Target, an Fe-S metabolism associated domain-containing protein from Verrucomicrobiota: MPPALQELIDFFEHLPESERRDNLISMAETVDAHAPQPGQSYEVEEVRKDPECADTVGIFLQQDEGGRVRFAVTLGPRVQTLTRALAAILCRGLNGCTAAEILAISPDFIPRIVGAELVRLRSQTVYYVLQRMKQAAENAIVKA

Starting antibody Fv: VH: QVQLKESGPGLVAPSQSLSITCTVSGFSLTSYGINWVRQPPGKGLEWLGMISYIDYKLYNSALKSRLSISKDNSKSQVFLKMNSLHTDDTARYYCARMDDDNPDYWGQGTTLTVSS VL: DIQMTQSPASLSASVGETVTITCRASGNVIYDLAWYQQKQGKSPQLLVYYADDLADGVPSRFSGSGSGTQYSLKINSLQPEDFGSYYCQHSILLVSTFGGGTKLEIK

The site combines helical and loop surfaces. Helices supply Glu17, Arg21, Leu24, Ile25, Ser26, Glu29, Thr81, Leu82, Arg84, Glu117, Leu118, Arg120 and Leu121, while loops supply Ala54, Pro77 to Gln80 and Arg122. Heavy- and light-chain residues carry the prefixes H: and L:, and target residues carry none. Numbering is sequential along each chain rather than following an antibody scheme. All structures and effects on binding are computed, not measured.

## Variant 1: L:Tyr31Met and L:Leu94Val

Together, L:Tyr31Met and L:Leu94Val lower predicted affinity relative to the starting design, which remains the running best. L:Tyr31 in CDR-L1 lies against Pro77 and Arg78, whereas L:Leu94 in CDR-L3 only grazes Leu121 and Arg122. The variant has no reliably modelled binding mode. Losing the aromatic ring is a plausible cause, but the two effects cannot be separated.

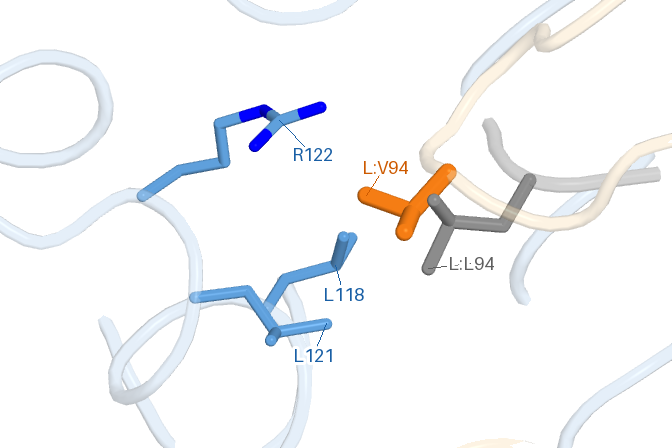
L:Leu94Val near Leu118, Leu121 and Arg122, with the old side chain in gray, the new one in orange and target residues in blue. In every panel, a dashed line is a polar contact in that particular model; only those that persist from model to model count as bonds in the text.

## Variant 2: H:Tyr53Lys

H:Tyr53Lys is predicted to be deleterious and is dropped. The CDR-H2 tyrosine rests on Leu121, and with lysine the complex cannot be placed with confidence. A flexible, charged side chain probably covers this leucine poorly, particularly with Arg120 and Arg122 on either side of it.

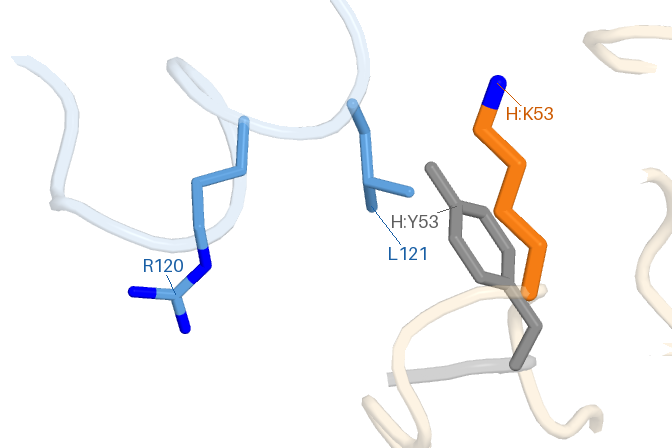
H:Tyr53Lys with Arg120 and Leu121.

## Variant 3: L:Leu93Gln

With L:Leu93Gln, the modelled interaction gets weaker, so the leucine stays. In CDR-L3, it contacts Arg21, Ile25 and Leu82, a largely nonpolar patch if the arginine's aliphatic stem is included. The glutamine variant's pose is uncertain, but burying an amide here would likely cost hydration without offering a good hydrogen bond in return.

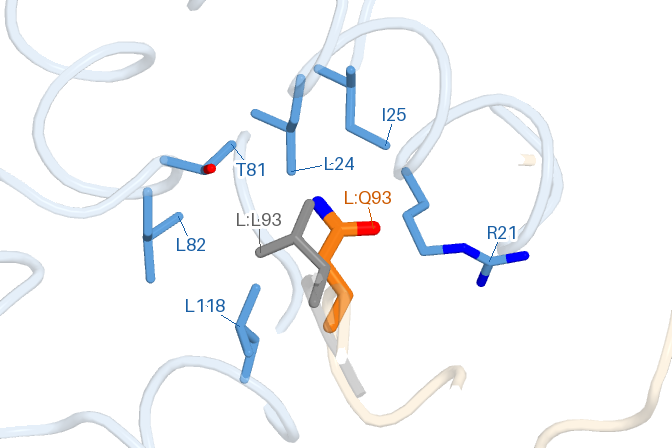
L:Leu93Gln laid onto the earlier design's pose, among Arg21, Leu24, Ile25, Thr81, Leu82 and Leu118.

## Variant 4: L:Tyr31Asn

L:Tyr31Asn ranks lower than the running best and is discarded. The tyrosine's contacts with Pro77 and Arg78 give way to an unresolved interface. Aromatic rings pair well with proline and arginine, and this single edit suggests that a small amide cannot replace that broad surface.

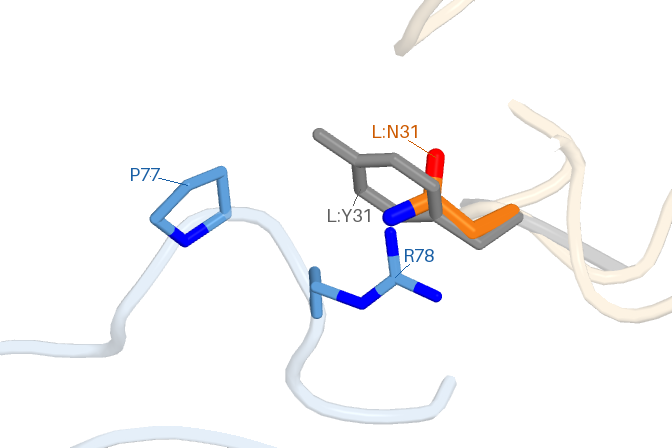
L:Tyr31Asn laid onto the earlier design's pose, beside Pro77 and Arg78.

## Variant 5: L:Leu93Lys

Predicted affinity is lower for L:Leu93Lys, which is not kept. No dependable pose replaces the leucine's fit against Arg21, Ile25 and Leu82. As with glutamine, polarity in a nonpolar patch is the likely problem, and repulsion from Arg21 may add to it.

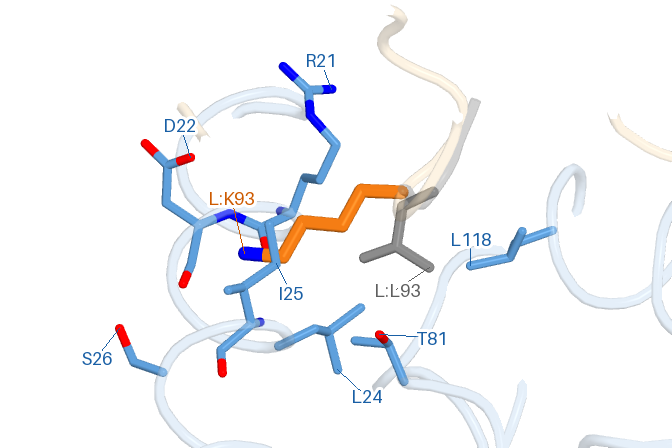
L:Leu93Lys laid onto the earlier design's pose, among Arg21, Asp22, Leu24, Ile25, Ser26, Thr81 and Leu118.

## Variant 6: L:Val95Glu

L:Val95Glu is predicted to be neutral, leaving the running best unchanged. In CDR-L3, the valine's nonpolar contact with Arg21 becomes a salt bridge. Elsewhere, L:Ile30 gains a backbone hydrogen bond to Gln80 and L:Tyr50 also reaches Gln80, while H:Leu58 loses Glu17. The new ion pair may only repay the lost packing and the cost of desolvating its charges.

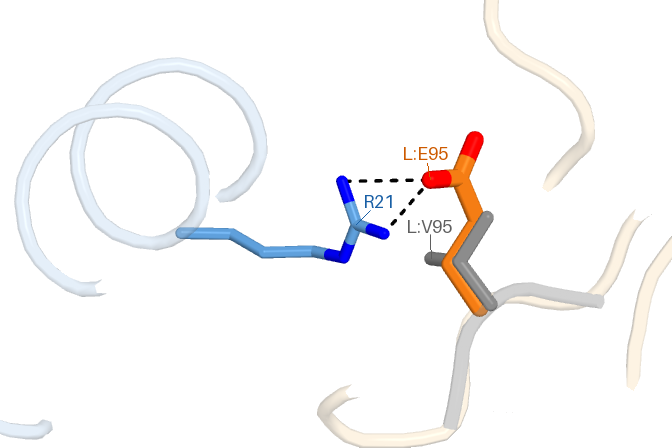
L:Val95Glu next to Arg21.

## Variant 7: H:Tyr56Arg

H:Tyr56Arg weakens the modelled interaction and is set aside. This CDR-H2 tyrosine hydrogen-bonds to Glu17 and lies against Glu17, Glu117 and Leu121. Although arginine complements the glutamates in charge, the variant yields no trustworthy pose. The ring's shape and packing appear to matter more than charge matching.

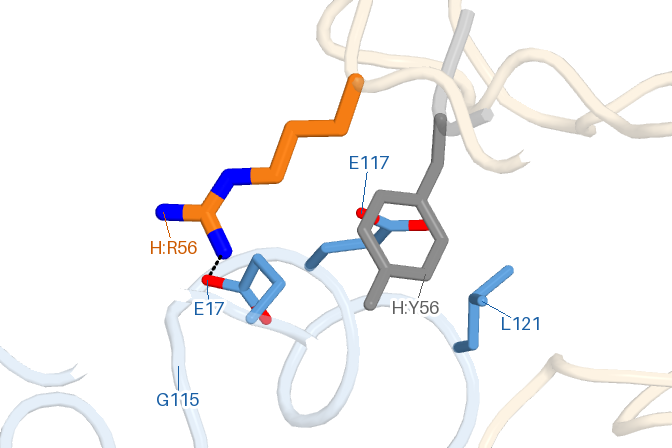
H:Tyr56Arg with Glu17, Gly115, Glu117 and Leu121.

## Variant 8: L:Asp32Glu

L:Asp32Glu raises predicted affinity and becomes the running best. The CDR-L1 aspartate has no consistent target contact, whereas glutamate hydrogen-bonds to Thr81. L:Tyr50 also gains contact with Gln80. The extra methylene apparently brings the carboxylate within reach of the threonine without changing the charge.

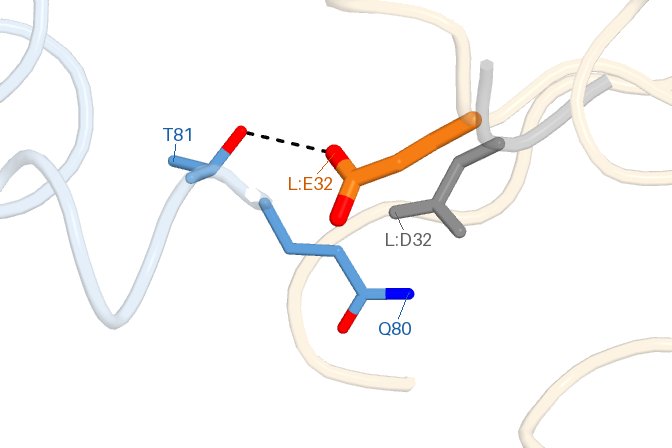
L:Asp32Glu beside Gln80 and Thr81.

## Variant 9: H:Asp100Trp

The variant carrying H:Asp100Trp ranks lower, and the aspartate is retained. It sits in CDR-H3 and only brushes Arg122, so direct contacts do little to explain the result. With tryptophan the binding mode is uncertain. The bulky indole may disturb neighbouring H:Asp101, which forms a salt bridge with Arg122, or the lost negative charge may matter.

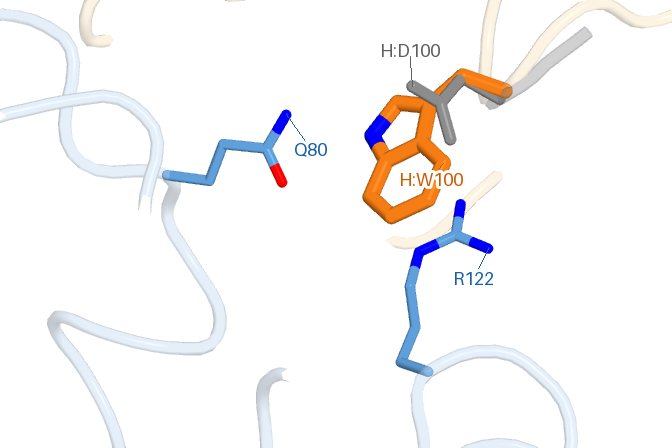
H:Asp100Trp near Gln80 and Arg122.

## Variant 10: L:Asn28Glu

L:Asn28Glu leaves predicted affinity about the same and is not adopted. The CDR-L1 asparagine makes no persistent contact, and glutamate only skims the like-charged Glu29. L:Glu32 picks up contact with Gln80, with no evident benefit. Position 28 seems too peripheral for this edit to count either way.

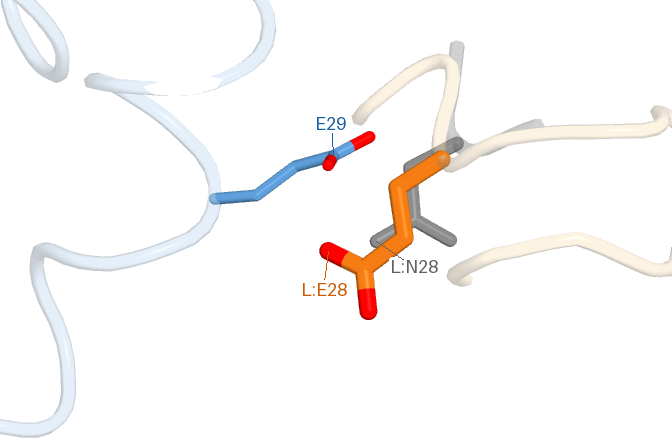
L:Asn28Glu near Glu29.

## Variant 11: H:Tyr56Arg

Repeated in the design that now contains L:Glu32, H:Tyr56Arg ranks far lower and is again dropped. The tyrosine still hydrogen-bonds to Glu17 and contacts Glu117 and Leu121, while arginine again gives no credible pose. The agreement between backgrounds supports a need for the ring.

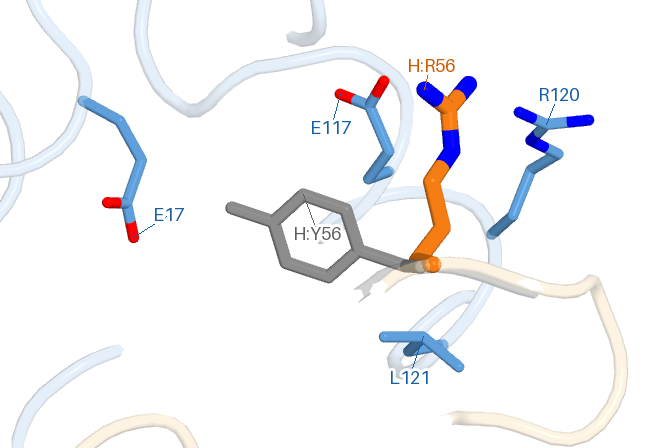
H:Tyr56Arg laid onto the earlier design's pose, with Glu17, Glu117, Arg120 and Leu121.

## Variant 12: L:Leu93Asp

L:Leu93Asp is predicted to be strongly deleterious and is discarded. In the running best, the leucine nestles against Arg21, Leu24 and Leu82; the aspartate variant cannot be positioned reliably. Neutral polar, positive and negative replacements have now all ranked lower, which points to hydrophobic packing as the requirement, even beside an arginine.

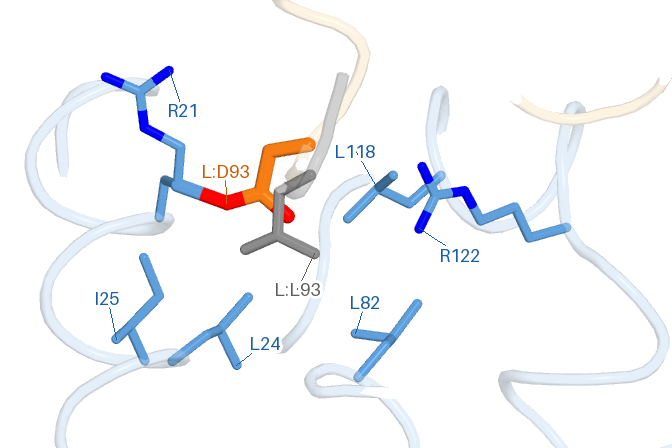
L:Leu93Asp among Arg21, Leu24, Ile25, Leu82, Leu118 and Arg122.

## Variant 13: L:Ile30Leu and L:Tyr31Leu

Combining L:Ile30Leu with L:Tyr31Leu makes the modelled interaction much weaker, and neither edit is kept. Beforehand, L:Ile30 touches Arg84 and L:Tyr31 covers Pro77 and Arg78; afterwards, the pose is indeterminate. The result fits the other variants lacking the ring at position 31, although the edit at position 30 may contribute.

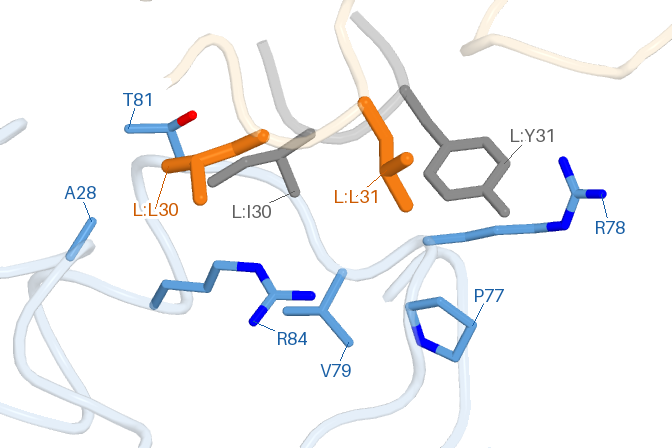
L:Ile30Leu and L:Tyr31Leu with Ala28, Pro77, Arg78, Val79, Thr81 and Arg84.

## Variant 14: H:Ser52Leu

Predicted affinity is far lower with H:Ser52Leu, so the serine remains. This small CDR-H2 residue sits against Leu121. Leucine might seem a natural partner, yet it produces no well-defined complex. There is probably too little room, since H:Tyr53, H:Ile54 and H:Tyr56 already surround the same target side chain.

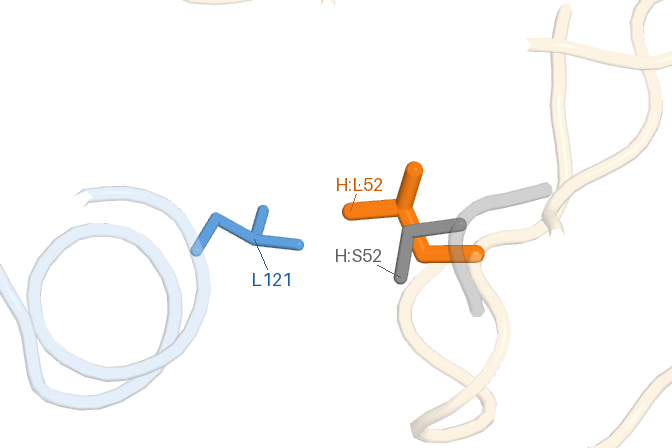
H:Ser52Leu next to Leu121.

## Variant 15: L:Gly27Arg

L:Gly27Arg is predicted to be beneficial and joins L:Glu32 in the running best. Glycine at this CDR-L1 position has no stable contact, whereas arginine forms a hydrogen bond to Ser26 and a salt bridge with Glu29. L:Glu32 also gains contact with Gln80 and a hydrogen bond to the Thr81 backbone. The long side chain likely helps by extending the interface without giving up existing packing.

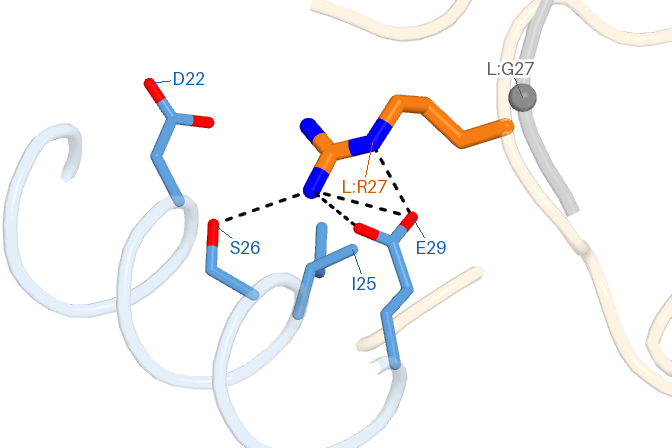
L:Gly27Arg with Asp22, Ile25, Ser26 and Glu29.

## Variant 16: L:Ile30Tyr

With L:Ile30Tyr, predicted affinity is much higher, and the edit is carried forward. The isoleucine touches only Arg84 in the running best, while tyrosine lies against both Thr81 and Arg84. The ring may cover this partly polar helical surface more fully, though the modest change in contacts does not wholly explain so large a gain.

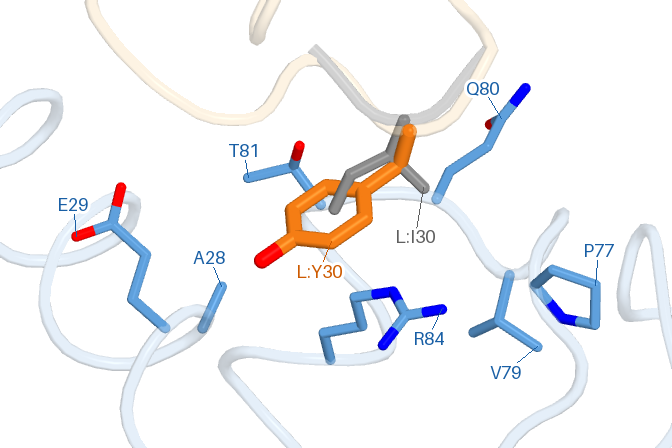
L:Ile30Tyr with Ala28, Glu29, Pro77, Val79, Gln80, Thr81 and Arg84.

## Variant 17: H:Ile54Phe and L:Tyr30Asn

The pair H:Ile54Phe and L:Tyr30Asn ranks higher still and becomes the running best. In CDR-H2, phenylalanine keeps the isoleucine's contacts with Glu117, Arg120 and Leu121, possibly over a broader area. Asparagine replaces the tyrosine's packing against Thr81 and Arg84 with hydrogen bonds to both, and lies against Gln80 and Arg84. Elsewhere, L:Asp53 gains a salt bridge with Arg78 and L:Leu94 settles against Leu118 and Leu121, while H:Tyr56 loses Leu121. Neither edit is tested alone, so the gain belongs to the pair.

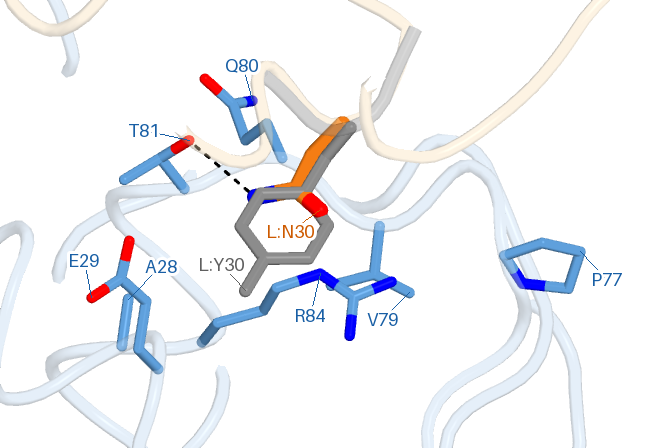
L:Tyr30Asn with Ala28, Glu29, Pro77, Val79, Gln80, Thr81 and Arg84.

## Final design

The best design overall is variant 17, which differs from the start by H:Ile54Phe, L:Gly27Arg, L:Ile30Asn and L:Asp32Glu. It ranks far higher than the starting design, and its interface is predicted with confidence.

Final sequence: VH: QVQLKESGPGLVAPSQSLSITCTVSGFSLTSYGINWVRQPPGKGLEWLGMISYFDYKLYNSALKSRLSISKDNSKSQVFLKMNSLHTDDTARYYCARMDDDNPDYWGQGTTLTVSS VL: DIQMTQSPASLSASVGETVTITCRASRNVNYELAWYQQKQGKSPQLLVYYADDLADGVPSRFSGSGSGTQYSLKINSLQPEDFGSYYCQHSILLVSTFGGGTKLEIK

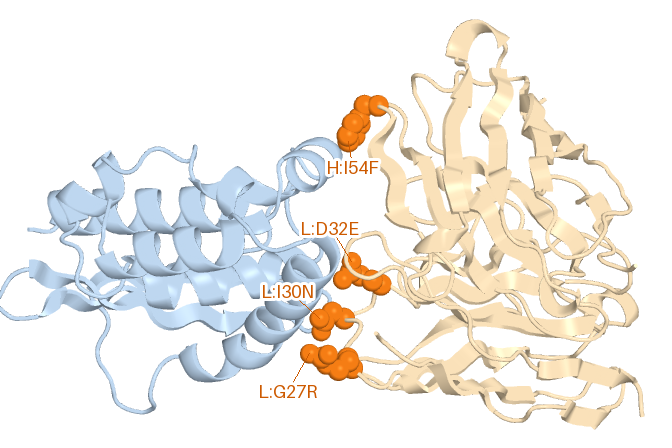
The whole final complex, with the target in pale blue, the binder in pale orange and the side chains that differ from the start as orange spheres.

## What the target favors

The predictions favor preserving the nonpolar and aromatic contacts that carry the interface. Around Leu121 and Glu117, this means a small residue at H:52, tyrosines at H:53 and H:56, and a large hydrophobe at H:54. The patch formed by Arg21, Leu24 and Leu82 favors leucine at L:93, and Pro77 and Arg78 favor tyrosine at L:31. The final model also pairs H:Asp101 with Arg122 and places L:Tyr50, L:Asp52 and L:Asp53 at Arg78, although these positions are untested.

Predicted gains centre on CDR-L1, where side chains can reach underused polar groups: arginine at L:27 for Glu29, and glutamate at L:32 for Thr81. At L:30, Thr81 and Arg84 accept either tyrosine packing or, alongside H:Phe54, asparagine hydrogen bonds.

The predictions disfavor polar or charged residues at L:93, removal of the rings at L:31, H:53 and H:56, and added bulk at H:52 or H:100. A nearby opposite charge is not enough to justify an edit: where it replaces existing packing, as at H:56, L:93 and L:95, the predicted effect is neutral at best.